# Designing a minibinder for the uS3 KH domain

The target is the KH type-2 domain of small ribosomal subunit protein uS3 from Alkaliphilus oremlandii.

Target sequence: IRKFVKKKLFLSGVSRIEIERAANNKVKVNVHTAKPGMVIGKGGQGVEDLRKDIEKISKKNVAVNVIEVK

Starting binder: SPPPRQRLTITMDEPASTMIRRARELLEEFPDDPTVRELAEENLRVFEANPGMRATDNMFAVTRLLIAVVEARAARQ

Modelled complex:
């Protein structure tokens, strides 16, 4: 399932990823994209799934921000 | 005073050659960190097998690696 999700993210128009440690146990991920709706998904499901996956790996609290690139 | 090392940025159109070099450098920087090693090796396998790929083509795996690196650098203070 992860391999299929990996391909889906290729289509979201992401230009830049910033990773920032916001606090001792918190990580902020800024996703810069020309197509924010593709990253966010219906009802925010896309960005929530991304956040949960990253939390699972990092074992930290993760906030994901989606930033539109013009 | 040392510069902050709690922020990493990657441009998603980076070519595979750049991603390979960065992953190899991270393996040298964190030889004893099993999470960084696993994720860097995963990225190496993908980019070495696919020299026409860009970072965005493997974005999820790249992001996972960067997060592991940010945490590993923070642990070194």
């Amino acid at each position: 399932i992860r391999k299929f999700v990996k391909k889906k993210l290729f289509l979201s128009g992401v230009s830049r990823i910033e990773i920032e440690r916001a606090a001792n146990n918190k990580v902020k991920v800024n996703v810069h994209t020309a197509k924010p709706g593709m990253v966010i998904g219906k009802g925010g499901q896309g960005v929530e799934d991304l956040r949960k996956d990253i939390e699972k790996i990092s074992k930290k609290n993760v906030a994901v921000n989606v930033i539109e690139v013009k | 005073s040392p510069p902050p090392r709690q922020r990493l940025t990657i441009t998603m159109d980076e070519p595979a050659s750049t991603m390979i070099r960065r992953a190899r450098e991270l393996l040298e920087e964190f030889p004893d960190d099993p999470t960084v090693r696993e994720l860097a090796e995963e990225n190496l396998r993908v980019f070495e097998a696919n020299p026409g790929m860009r970072a965005t083509d493997n974005m999820f795996a790249v992001t996972r690696l960067l997060i592991a690196v940010v945490e590993a650098r923070a642990a070194r203070q």

All structures and effects on binding described here are a model's predictions, not measurements.

## The edge strand and helix 3

What do L8A, D57L and I67K do to the starting binder? Its Leu8, in strand 1, pairs backbones with target Ile19. In binder helix 3, Asp57 has no lasting contact, while Ile67 rests against target Ile19, Val27 and Ile54. The calculation disfavors this design, and the start remains the current lead. No reliable binding pose emerges. Burying lysine among hydrophobic residues is a plausible cause, though any of the mutations could contribute.

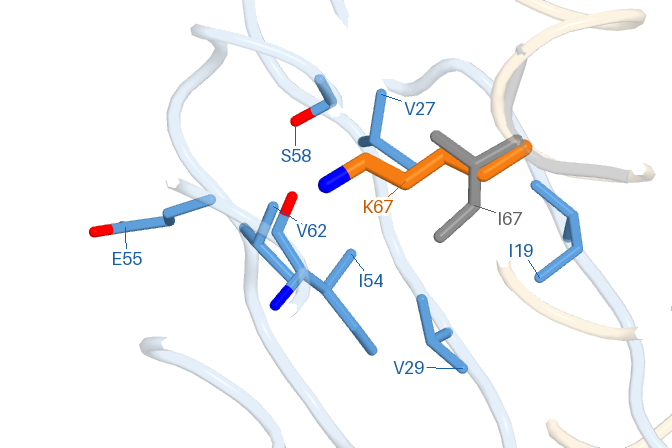
I67K overlaid on the earlier pose, with the old side chain gray, the new one orange, and target residues including Ile19, Val27 and Ile54 blue. Dashes in these pictures mark polar contacts in a single prediction; the description keeps to bonds found in a majority of the models.

How do I10E, D57I and E71L fare? Binder Ile10 pairs backbones with target Ile17, and binder Asp57 lacks a steady partner. Binder Glu71 touches target Val27 and Lys60 and forms a salt bridge with Arg21. The design comes out behind in the prediction and is dropped. Its placement is uncertain, perhaps because the strand gains a charge near a hydrophobic residue while the helix loses an ion pair.

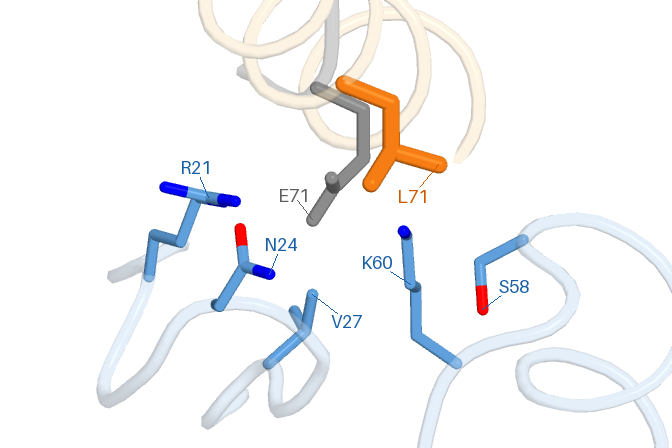
E71L overlaid on the earlier pose, near target Arg21, Val27 and Lys60.

What happens with F60P, which replaces a helix 3 ring lying against target Leu50 and Asp53? The modelled interface improves greatly, and this becomes the current lead. Proline keeps both contacts. Binder Met59 now reaches target Leu50, binder Thr63 meets target Val29, and binder Arg64 hydrogen-bonds to the backbone of target Asp53. Proline often disrupts helices, but here shedding the bulky ring probably lets the helix settle closer.

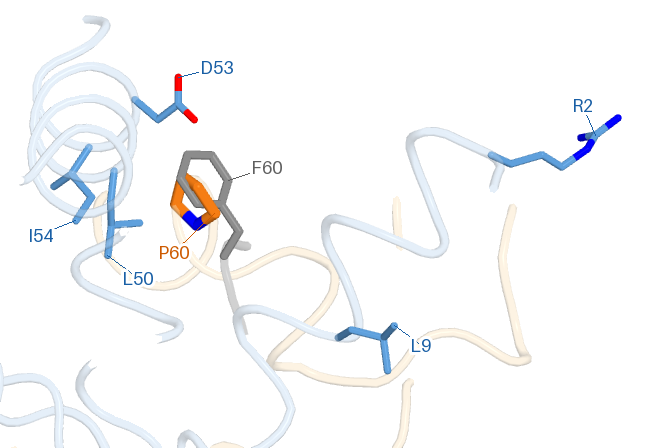
F60P beside target Leu50, Asp53 and Ile54.

What does E71Y do, where the lead's glutamate forms salt bridges with target Arg21 and Lys60? The predicted effect is strongly negative, so the binder keeps Glu71. The model cannot place this design with confidence. A large neutral ring presumably cannot replace a carboxylate between positive charges.

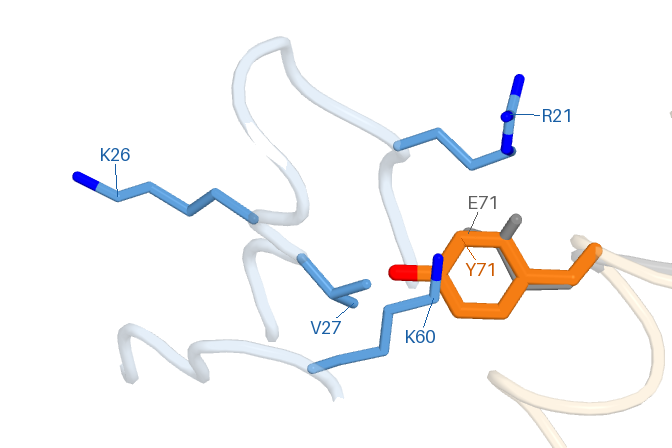
E71Y overlaid on the earlier pose, near target Arg21 and Lys60.

## Along the face of helix 3

How does R64N compare? Binder Arg64 touches target Ile54 and bonds to the backbone of Asp53. The mutation is predicted to be deleterious and is not kept. Asparagine lies against target Ile57, and binder Pro60 loses target Asp53. A new salt bridge from binder Asp57 to target Lys8 apparently fails to compensate. A short polar side chain may be a poor partner for isoleucine.

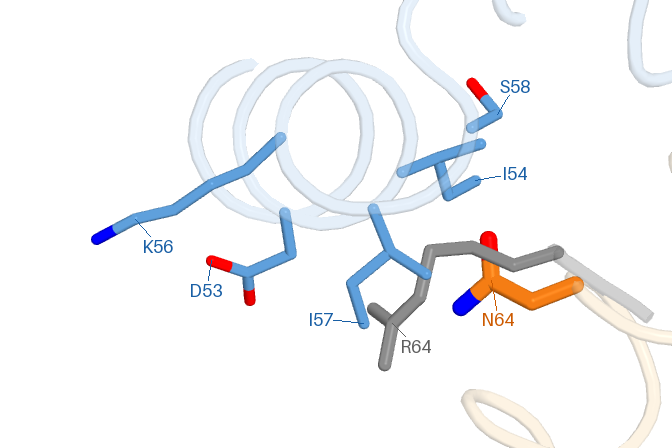
R64N near target Asp53, Ile54 and Ile57.

What about T11P, E38R and R64A together? Binder Thr11, in the strand, grazes target Ser15 and Arg16. Binder Glu38, in helix 2, grazes target Ile57, and binder Arg64 contacts target Asp53 and Ile54. The calculation strongly favors this design, and all three mutations enter the current lead. The proline stays peripheral, the new arginine bonds to the backbone of target Ile57, and the alanine nestles against target Ile57 and Ser58. A small nonpolar, helix-friendly residue may suit position 64, but its share of the gain is not isolated.

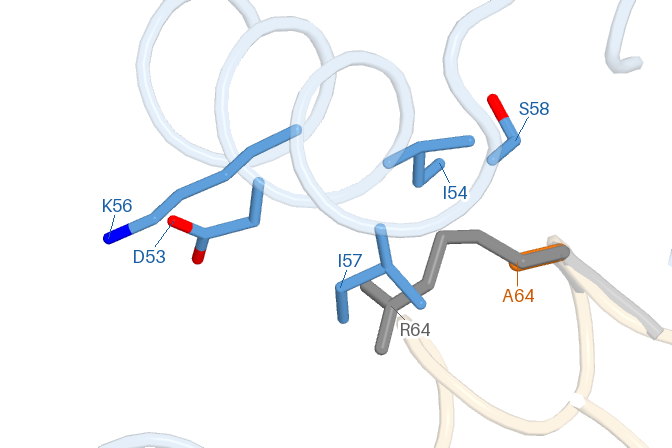
R64A near target Ile54, Ile57 and Ser58.

What follows from V70Q, at a valine that sits against target Ile19 and Arg21? The modelled interface deteriorates, so valine stays. Glutamine retains both neighbors and adds a hydrogen bond to the backbone of target Ile19. However, binder Glu71 switches its salt bridge from target Arg21 to Lys60, which may cost more than the new bond returns.

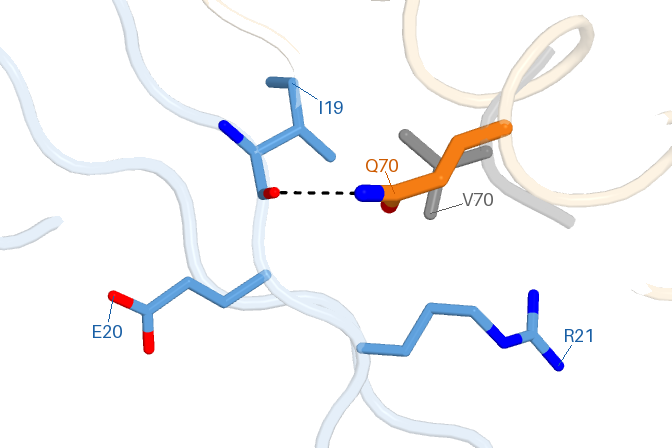
V70Q beside target Ile19, Glu20 and Arg21.

Where do Q6D, A64D and V70F take the design? Binder Gln6, in a loop, touches target Arg21 and pairs with its backbone. Binder Ala64 meets target Ile57 and Ser58, and binder Val70 meets target Ile19 and Arg21. The combination comes out far behind in the prediction and is discarded. It has no dependable pose. A buried charge at 64 or crowding at 70 could be responsible.

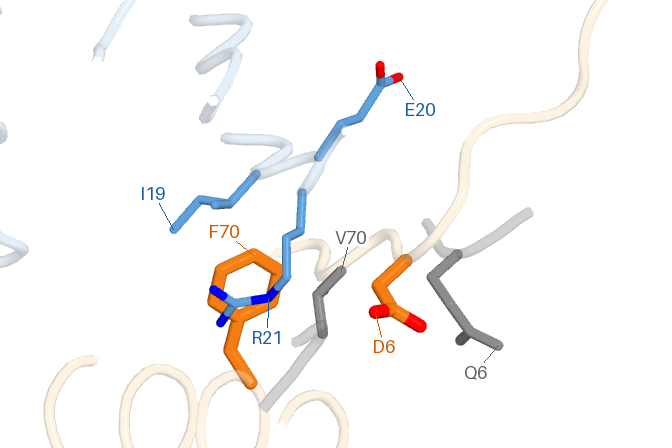
V70F and Q6D with target Ile19, Glu20 and Arg21.

What is the effect of L8I, D57E and T63N? Binder Leu8 pairs with target Ile19, binder Asp57 brushes target Lys8, and binder Thr63 fits against target Val29 and Ile54. The design is predicted to be strongly deleterious, leaving the lead unchanged. Strand pairing survives, the glutamate finds no steady partner, and the asparagine keeps target Ile54 but loses Val29. An amide in this hydrophobic patch is a reasonable suspect, though not a proven one.

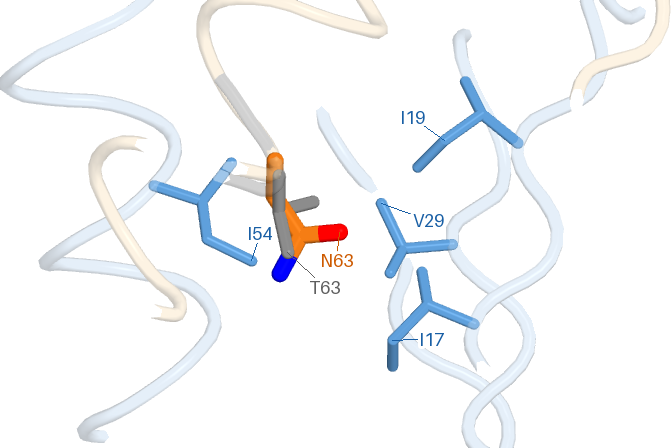
T63N among target Ile17, Ile19, Val29 and Ile54.

How does helix 3 respond to T56V, P60A and T63V? Its Thr56 hydrogen-bonds to the backbone of target Leu11, its Pro60 touches target Asp53, and its Thr63 touches target Val29 and Ile54. The predicted effect is neutral, and the lead stands. Binder Val56 trades the hydrogen bond for contact with target Leu11 and Val14, the alanine keeps target Asp53, and binder Val63 adds target Ile17. Extra packing may offset the lost bond, and proline itself seems dispensable in this combination.

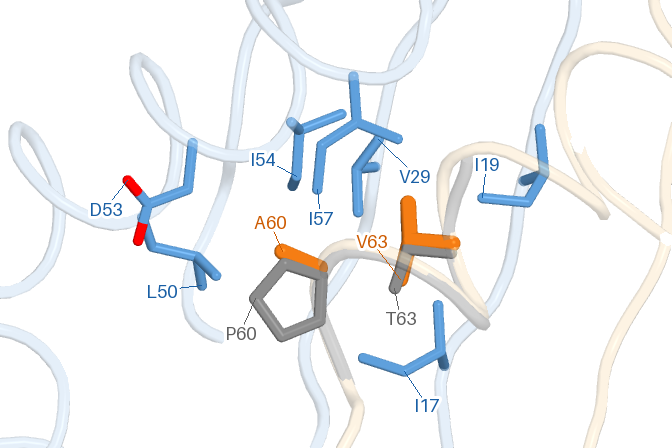
T63V and P60A with target Ile17, Val29, Asp53 and Ile54.

What does P60Y change, given that the proline touches only target Asp53? The calculation strongly disfavors it, and proline is retained. Tyrosine reaches target Lys7, Leu50, Asp53 and Ile57, but binder Arg38 loses its bond to the target backbone. Like the original phenylalanine, the ring probably props the helix away, so touching more residues need not mean a better fit.

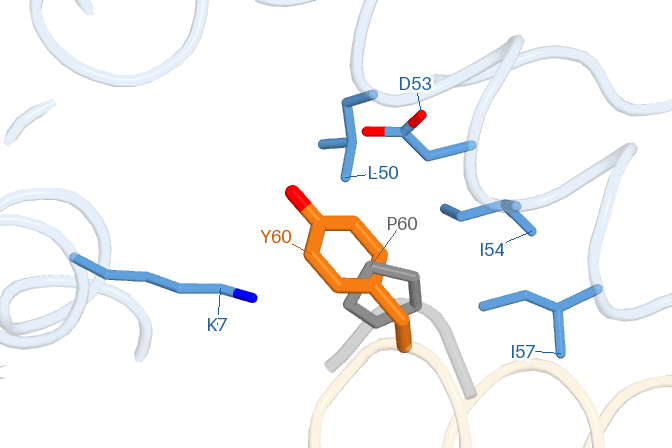
P60Y with target Lys7, Leu50, Asp53 and Ile57.

## Where strand and helix meet the target

What does L8I do alone, at the leucine paired with target Ile19? It is predicted to be neutral and is not adopted. The backbone hydrogen bond persists, as expected for a contact that does not use the side chain. This points to D57E or T63N as the likelier cause of the earlier setback involving L8I.

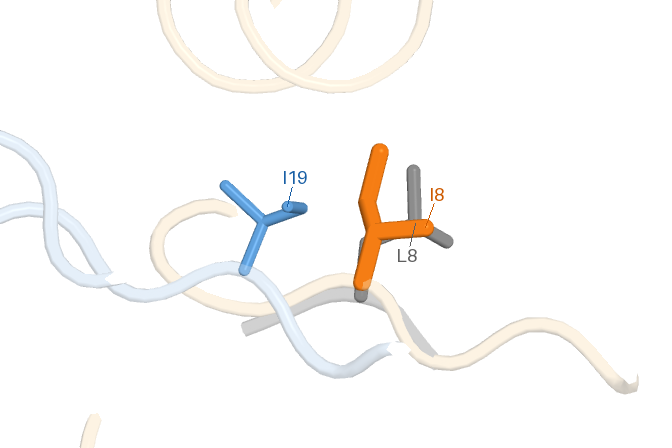
L8I beside target Ile19.

And I67V, which shortens a side chain touching target Ile19, Val27 and Lys60? The design comes out about level in the prediction, so isoleucine stays. Valine holds the same neighbors and adds target Val62, suggesting that either branched hydrophobic residue fits.

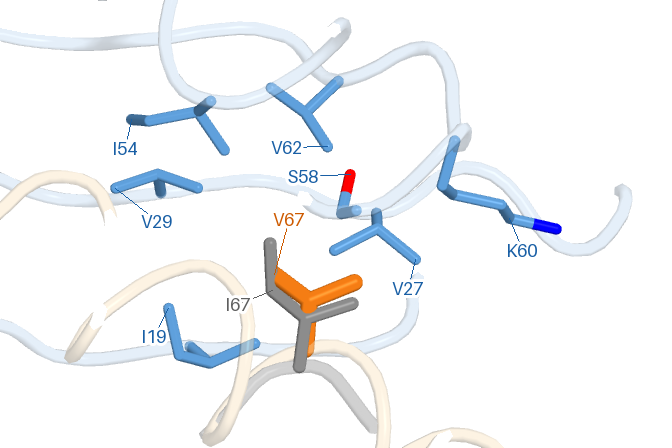
I67V among target Ile19, Val27, Lys60 and Val62.

How does R7K fare? This strand arginine lies across target Glu18 and Glu20, forming a salt bridge with the former. The modelled interface is about as good as before, and arginine is kept. Lysine bridges to both glutamates, so either positive residue appears to serve.

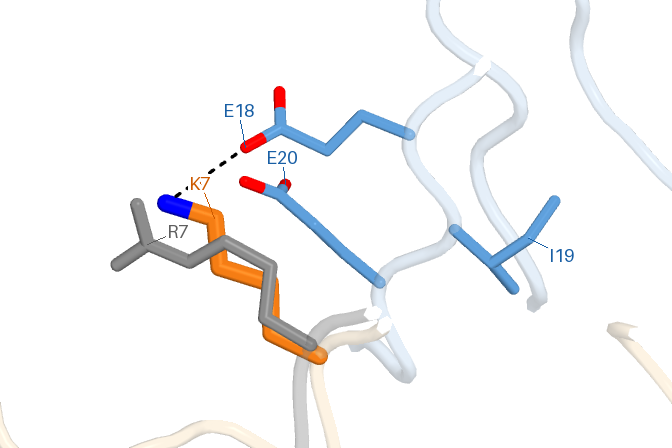
R7K beside target Glu18, Ile19 and Glu20.

What comes of A61G, at a helix 3 alanine that only skims target Ile57? The calculation shows no clear preference, and the lead is unchanged. Glycine makes the same glancing contact, so the methyl group probably adds little to the interface.

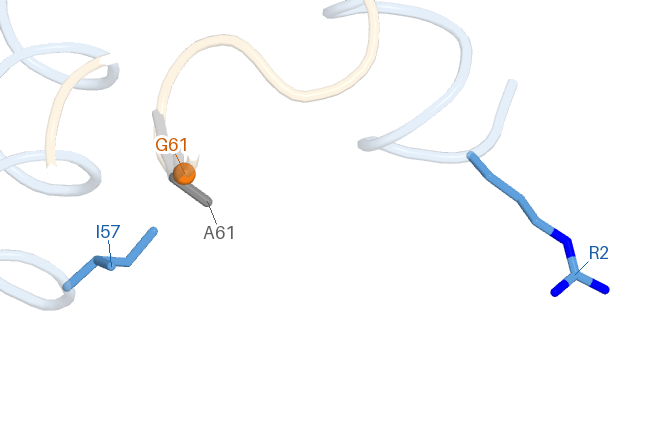
A61G with target Arg2 and Ile57.

## The loops flanking the strand

What happens with R5G, at a loop arginine with no persistent target contact? The mutation is predicted to be beneficial and joins the current lead. Glycine lightly brushes target Arg21. Binder Thr56 gains packing against target Leu11, and binder Met59 against target Val31. Meanwhile, binder Met12 loses its packing with target Ser15, and binder Arg38 loses its bond to the target backbone. Loop flexibility may help, but the contacts do not clearly explain the gain.

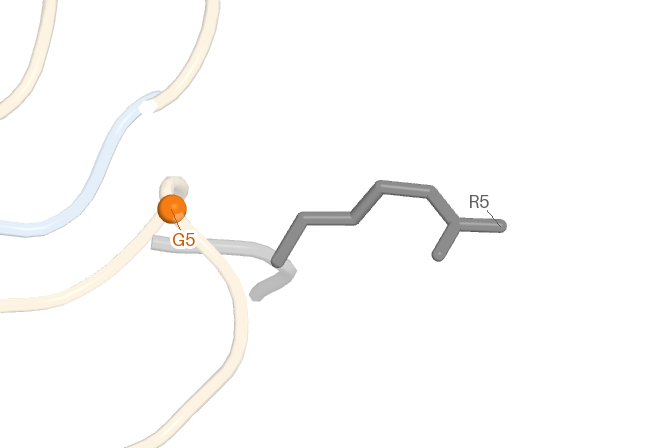
R5G with the old binder overlaid on the new pose and no target residue near enough to draw.

How does D13L compare, at a loop aspartate that grazes target Val14 and Ser15? The predicted effect is negative, so aspartate remains. Leucine makes no closer contact, and the packing just gained by binder Thr56 and Met59 disappears. The hydrophobic side chain probably finds nowhere to bury itself.

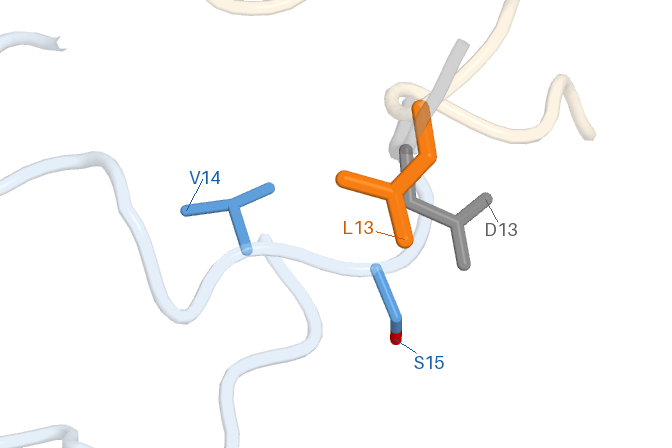
D13L near target Val14 and Ser15.

## The whole interface

The best design overall carries R5G, T11P, E38R, F60P and R64A. It comes out far ahead of the start in the prediction, with a confidently modelled interface.

Final binder: SPPPGQRLTIPMDEPASTMIRRARELLEEFPDDPTVRRLAEENLRVFEANPGMRATDNMPAVTALLIAVVEARAARQ

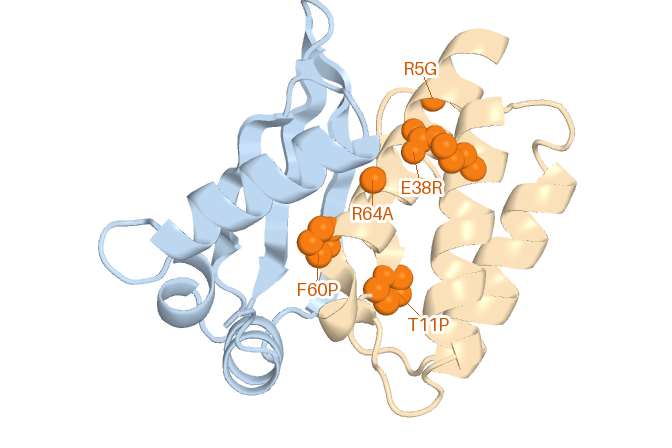
The final complex, with the target pale blue, the binder pale orange and the mutated side chains as orange spheres.

The predictions favor a binder that pairs with the target's exposed strand and lays a helix over the adjoining hydrophobic surface. Binder positions 6, 8, 10 and 12 supply backbone hydrogen bonds to target Arg21, Ile19, Ile17 and Ser15. Leucine or isoleucine serves at 8, and arginine or lysine at 7 complements target Glu18 and Glu20.

On binder helix 3, the favored pattern is methionine at 59 and compact residues at 60 and 64, such as proline and alanine respectively. It continues with threonine or probably valine at 63, isoleucine or valine at 67, valine at 70, and glutamate at 71 facing target Arg21. Glycine is preferred to arginine at loop position 5.

The single mutations argue against aromatic rings at binder positions 60 and 71, asparagine at 64, glutamine at 70 and leucine at 13. Charges at 10, 64 and 67 and asparagine at 63 also look best avoided, although that evidence comes only from combined mutations.